Mutating a nanobody against barnase inhibitor

The target is barnase inhibitor: MKHLGLDLRPGIVRLEDPLDADAVVERLAAAGFCAVRVDRAPVFDRETLMHALYQALQLPAWFGFNLDALADALAALEAINGRRWVLVFQDFTVLEDSDPELAETFCEIVDEACALPKAGLVAAVLLAGRT

The starting nanobody, numbered sequentially along its chain, is: EVKLVESGGGLVQPGGSLRLSCAASGSAISNLRVGWYRQTPGKQRDLVADIFIFGLIRYGDSVKGRFTISRDNTKNTVYLQMNSLKPEDTAVYYCYGEDSSGNEYWGQGTQVTVSS

The predicted pose of the binder on its target:
């Protein structure tokens, strides 16, 4: 948290500063998190969101590629070597503009998962976009 | 108030089977991550199996292939079918529940003893 100049609280964290996602990932990794950038390719619908998360979180082959499966997968996520996960999006507005209901549901799923007492997921950091 | 009550424990010989039940009240089990932990004296509670809210099932490594977790939402009950039991399965088995707000619920436990 102090490494980013922010209070990194559980759940969705929106940052308005024009930060680079890869730099944020590196800072979070140095602070002891398993940080990953999700939107290495544009995330604009359910298929691209699920595929991006599957790859970023290294989800197992049984992952069902739907929101219910995602909610269970995030709730079941375990820390790696004691390091909890942080998701980083460079530009979440791409999904918010193209599918606002999906974007809202995703954020609710993340907030619920991060609030669980055994949560392996700490936060999803949503950066201001860089077109 | 969510309450979890286990039943079905007992003494069984190696290679035998038992079925544990956990009846829930105060909430529908479809709203909970539900499952089973077990504990031997002097050790921490270990995950045996659980079912997440939307149906994801997880097993501990030592029980995969021998134990099957299931739930019956109409009876508000979660089950653990334990086959091919071994002496190392001897433990107190606790029913566990976790709601979407992160509140945790534990049963009082049922003893399973696998002995010749």
């Amino acid at each position: 948290m102090k490494h980013l100049g922010l209070d990194l609280r559980p759940g969705i964290v929106r940052l308005e500063d024009p930060l680079d996602a890869d730099a944020v990932v590196e800072r979070l990794a140095a602070a002891g998190f398993c940080a990953v950038r999700v939107d290495r390719a544009p995330v604009f619908d359910r298929e691209t969101l699920m595929h991006a998360l599957y790859q970023a979180l290294q989800l197992p082959a049984w992952f069902g590629f739907n929101l219910d499966a995602l909610a269970d997968a995030l709730a079941a996520l375990e820390a790696i070597n004691g390091r909890r996960w942080v998701l980083v999006f460079q530009d979440f507005t791409v999904l918010e503009d193209s599918d606002p209901e999906l974007a809202e549901t995703f954020c609710e799923i993340v907030d619920e998962a991060c609030a669980l007492p055994k949560a392996g997921l700490v936060a999803a950091v949503l950066l201001a976009g860089r077109t | 108030e969510v309450k979890l009550v286990e039943s079905g424990g007992g003494l069984v010989q190696p290679g035998g089977s038992l079925r544990l039940s956990c009846a829930a009240s105060g909430s529908a089990i479809s709203n909970l991550r539900v499952g089973w932990y077990r504990q031997t004296p002097g050790k921490q509670r270990d995950l045996v199996a659980d079912i997440f809210i939307f149906g994801l099932i997880r097993y501990g490594d030592s029980v995969k292939g021998r134990f099957t977790i299931s739930r019956d939402n109409t009876k508000n009950t979660v089950y653990l079918q334990m086959n091919s039991l071994k002496p190392e399965d001897t433990a107190v088995y606790y029913c566990y529940g976790e709601d979407s707000s992160g509140n945790e619920y534990w049963g009082q436990g049922t003893q399973v003893t696998v002995s010749s």

All structures and binding changes here are computed rather than measured, reflecting how a model judges each variant's interface.

The first candidate carries F54M. In the binder's CDR2 loop, F54 rests against target D68, A71 and D72 and makes a backbone hydrogen bond to D72. If F54M is tested, it should come out far behind the starting design, which remains the template for further mutations. The model cannot place this variant reliably. A flexible methionine probably fails to replace the broad, flat ring lying on the target helix.

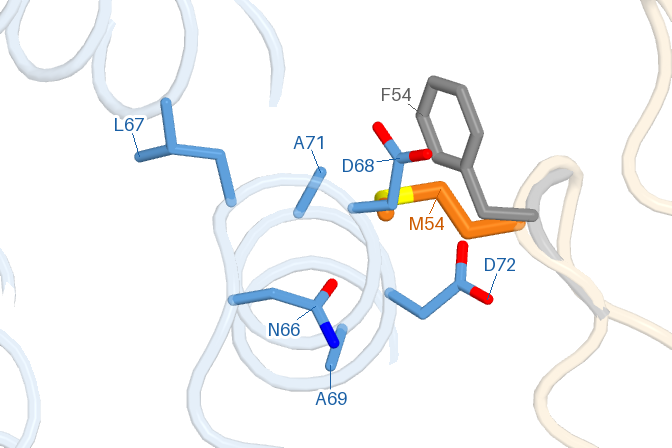
F54M overlaid on the earlier pose, with the old side chain gray, the new one orange and target residues, including D68, A71 and D72, blue. Only one of the repeated predictions is pictured each time, with dashes for its possible hydrogen bonds; the discussion ignores those that don't recur across predictions.

The next candidate combines G55K and Y96R. Binder G55 hydrogen bonds through its backbone to target D72, while Y96 in CDR3 hydrogen bonds to target K118. This variant is likely to bind far less avidly than the template. No dependable pose emerges. Lysine may strain a turn suited to glycine, and arginine may repel K118, but the two effects cannot be separated.

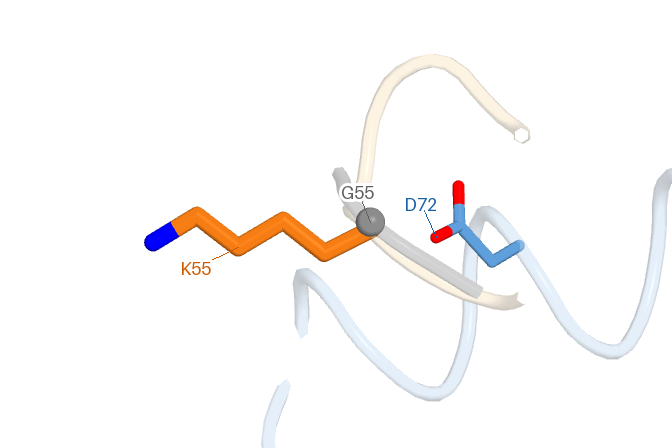
G55K overlaid on the earlier pose, beside target D72.

L56Y changes a CDR2 leucine that touches target W62 and D72 and forms another backbone hydrogen bond to D72. The mutation likely makes the nanobody a much looser binder than the template. Its position on the target becomes uncertain, perhaps because tyrosine is too long and rigid for the space beside W62.

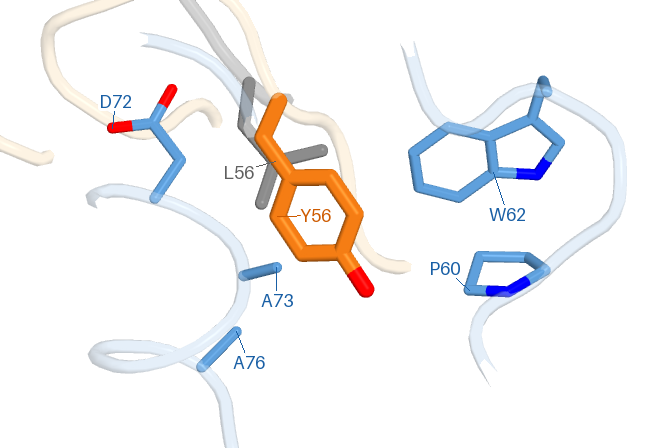
L56Y with target W62, D72 and A76.

I53R replaces a CDR2 isoleucine that only grazes target D72. With I53R in place, the target is predicted to be engaged better than by the template, and this candidate becomes the new template. R53 makes a backbone hydrogen bond to D72 and a salt bridge with target E112, although binder E104 loses its salt bridge with target K118. A long, positive side chain plausibly suits these acidic surroundings better than a hydrophobic one.

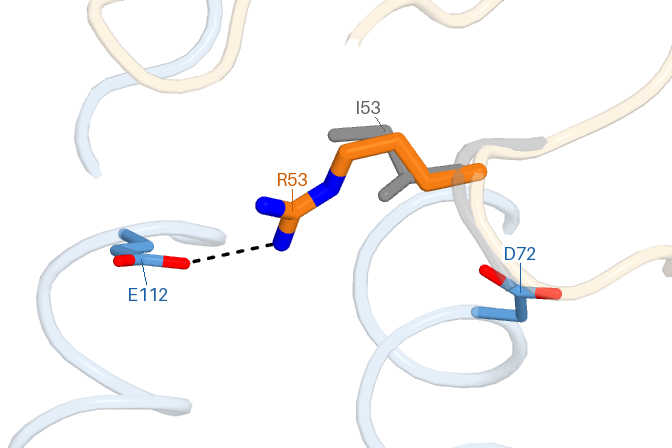
I53R with target D72 and E112.

F54N returns to the binder ring that covers target D68, A71 and D72. If tested, it should fall far behind the template. The model finds no convincing arrangement for the complex. Asparagine is small and polar, so it probably leaves bare much of the surface that phenylalanine buries.

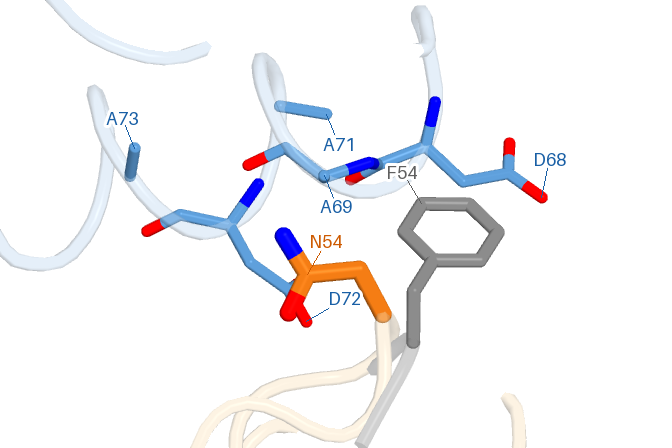
F54N overlaid on the earlier pose, near target D68, A71 and D72.

G102Y alters a CDR3 glycine that lightly brushes target A115, L116 and P117. The G102Y variant is likely to bind much less avidly than the template. Its contacts cannot be assigned with confidence. There may be no room for a ring here, or the loop may need a backbone shape that glycine adopts most easily.

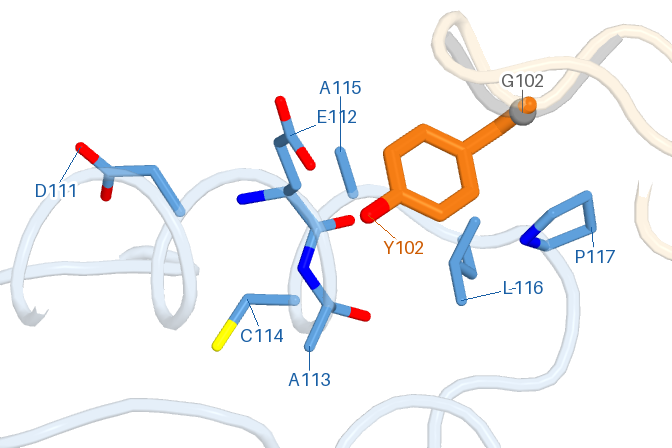
G102Y overlaid on the earlier pose, near target A115, L116 and P117.

I29S and N31L come together in CDR1, where neither original residue keeps a consistent contact with the target. The pair likely makes the nanobody a tighter binder than the template, and both are carried forward. The new residues make no lasting contact either, but elsewhere binder L32, Y37 and R58 now lean on target L116, K118 and A76, respectively. Direct contacts do not explain the gain. One or both mutations may act by changing how CDR1 sits.

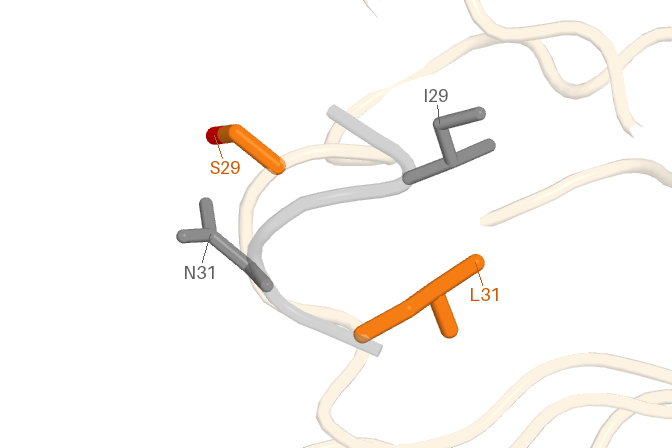
I29S and N31L, with the old binder overlaid on the new pose and no target residue close enough to draw.

F52H swaps out a CDR2 phenylalanine lying across target D72, A75 and A76. With F52H in place, the target is expected to be engaged far worse than by the template. The prediction gives no trustworthy binding mode. Histidine keeps a ring, but a smaller, more polar one that is probably a poor partner for the two alanine methyl groups.

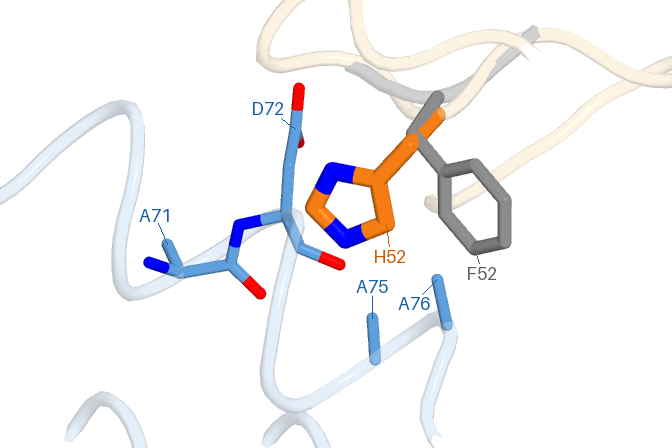
F52H overlaid on the earlier pose, near target D72, A75 and A76.

E98M changes a CDR3 glutamate that sits against target L116, P117 and K118 and hydrogen bonds to the backbone of K118. If E98M is tested, it should come out far behind the template. Methionine still touches L116 and P117 but loses both interactions with K118. Binder Y37 and Y96 also stop resting on K118, and R53 loses its hydrogen bond to target D72. The carboxylate seems to anchor this target loop in a way that hydrophobic contact cannot.

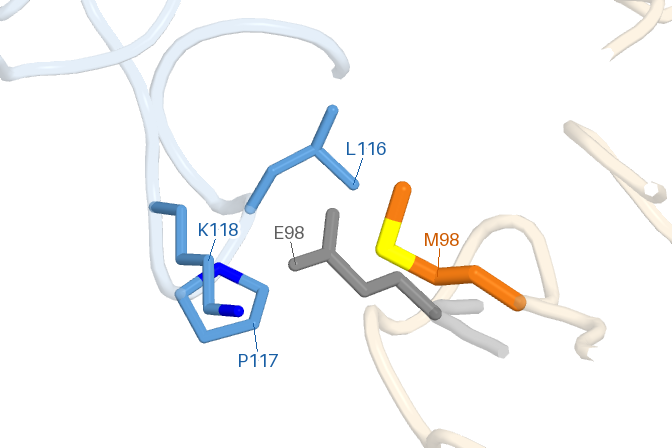
E98M with target L116, P117 and K118.

Another candidate pairs R33N with R53I. R33 in CDR1 just reaches target K118, and binder R53 has its backbone hydrogen bond to target D72. The variant is likely to bind far less avidly than the template. N33 has no stable contact, I53 merely skims D72, and binder E98 no longer presses on K118. The loss fits the earlier benefit of arginine at position 53, though R33N may also contribute.

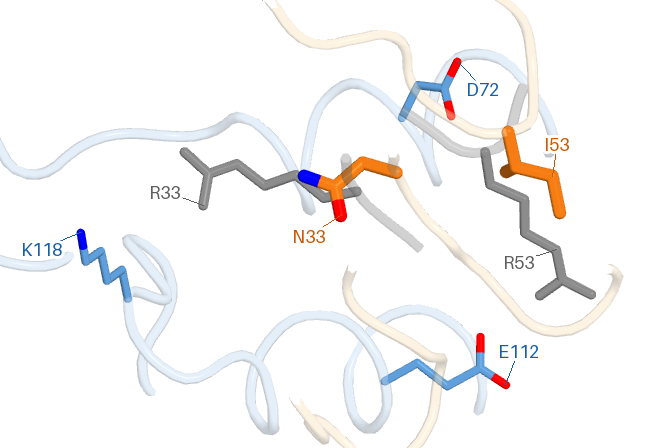
R53I and R33N with target D72, E112 and K118.

L32M replaces the CDR1 leucine that touches target L116. It likely makes the nanobody a tighter binder than the template, and this candidate takes over that role. M32 keeps the L116 contact, and binder S100 now meets target E112, while binder E98 gives up its packing against target K118. The longer, unbranched methionine may fit L116 in a way that lets the neighboring CDR3 settle differently.

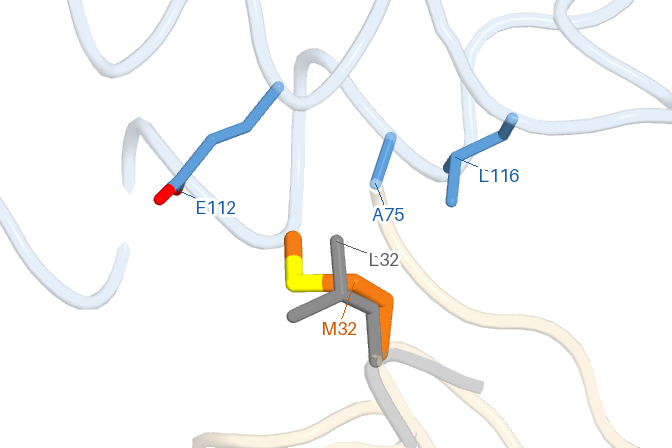
L32M with target A75, E112 and L116.

D99Y and G102L both lie in CDR3, where D99 makes glancing contact with target A115, L116 and P117, and G102 with A115 and P117. With both in place, the target is predicted to be engaged much worse than by the template. The model cannot settle on a complex. As with G102Y, losing the glycine may be the trouble, but the tyrosine at position 99 could matter as well.

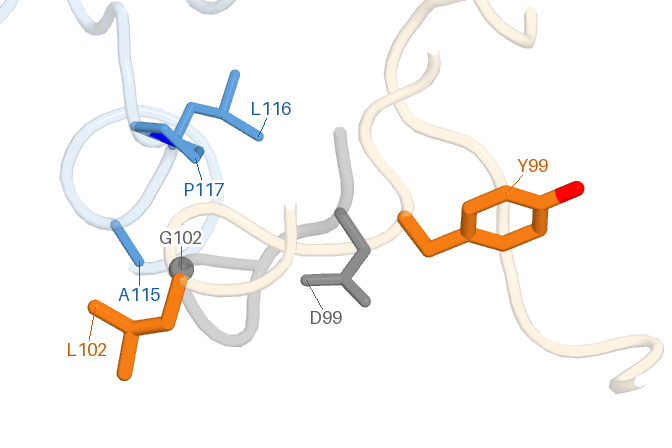
G102L and D99Y overlaid on the earlier pose, near target A115, L116 and P117.

E98I revisits the binder glutamate, which now touches target L116 and P117 and still hydrogen bonds to the K118 backbone. If tested, E98I should trail the template by a wide margin. Isoleucine retains the L116 and P117 contacts, but its side chain cannot hydrogen bond. Binder Y37 leaves K118, and binder R53 and R58 lose their hydrogen bonds to target D72 and the A76 backbone. Removing one polar anchor appears to disturb the wider interface.

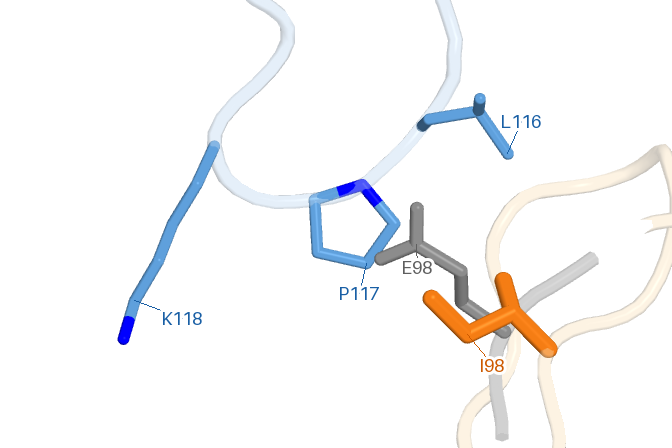
E98I with target L116, P117 and K118.

M32L is next combined with E98F. Binder M32 rests on target L116, while E98 contacts L116 and P117 and bonds to the K118 backbone. This variant is likely to bind much less avidly than the template. L32 scarcely reaches target E112 and L116, and F98 keeps only P117. Binder Y37 and Y96 lose their packing against K118, and R53 its hydrogen bond to target D72. Either mutation could contribute, since one undoes a favorable change and the other again removes the carboxylate.

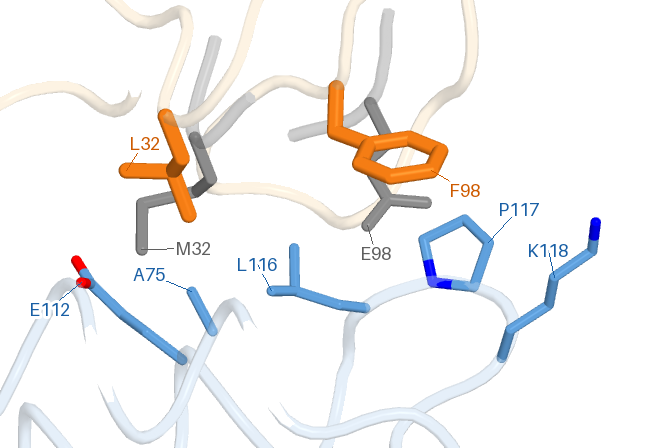
E98F and M32L with target E112, L116, P117 and K118.

F54K puts a positive charge in place of the binder ring that lies on target D68, A71 and D72. It likely makes the nanobody a far looser binder than the template. No reliable pose is found, despite the two nearby aspartates. Together with the methionine and asparagine results, this suggests that the site rewards a flat aromatic surface more than an opposite charge.

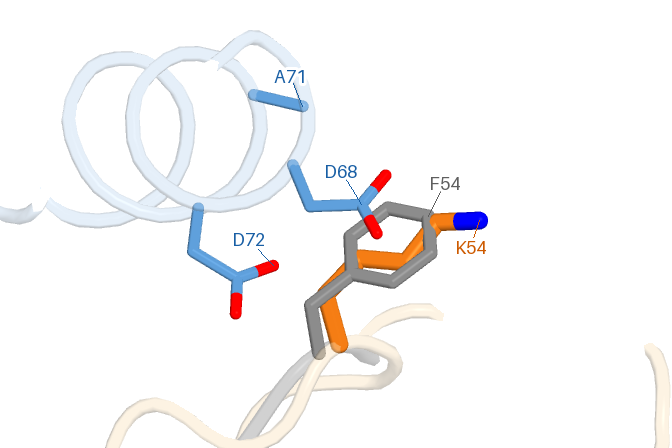
F54K with target D68, A71 and D72.

The best design overall carries I29S, N31L, L32M and I53R, and is predicted to bind far better than the starting nanobody, with a confidently modelled interface. Its sequence is: EVKLVESGGGLVQPGGSLRLSCAASGSASSLMRVGWYRQTPGKQRDLVADIFRFGLIRYGDSVKGRFTISRDNTKNTVYLQMNSLKPEDTAVYYCYGEDSSGNEYWGQGTQVTVSS

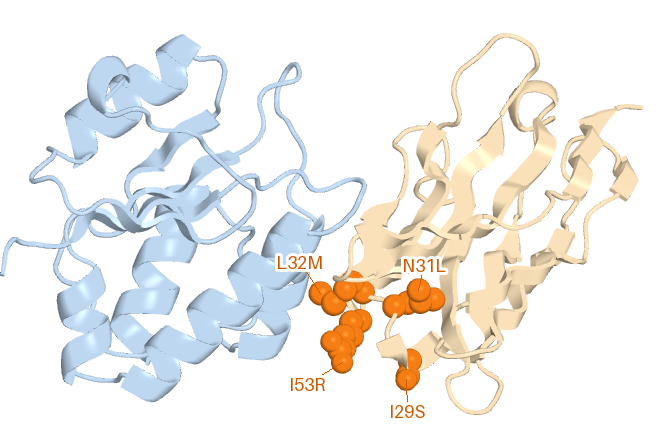
The whole final complex, with the target pale blue, the binder pale orange and the side chains that differ from the start as orange spheres.

The predictions favor a binder that holds two neighboring parts of this target. At the helix around target D72, binder residues 53 to 56 supply backbone hydrogen bonds, while F52, F54 and L56 provide closely fitting hydrophobic surfaces. Arginine is preferred to isoleucine at position 53, although its salt bridge with target E112 does not persist in the final model, and binder R58 pairs with target E78.

At the target loop from L116 to K118, the predictions favor glutamate at binder position 98 for its hydrogen bond to the K118 backbone, and methionine at 32 against L116. Binder Y37 and Y96 rest on K118, and S29 and L31, as a pair, appear to help indirectly. The changes to avoid are trading either CDR2 phenylalanine for a flexible or more polar residue, enlarging L56 to tyrosine, making position 98 hydrophobic, and adding bulk at G102.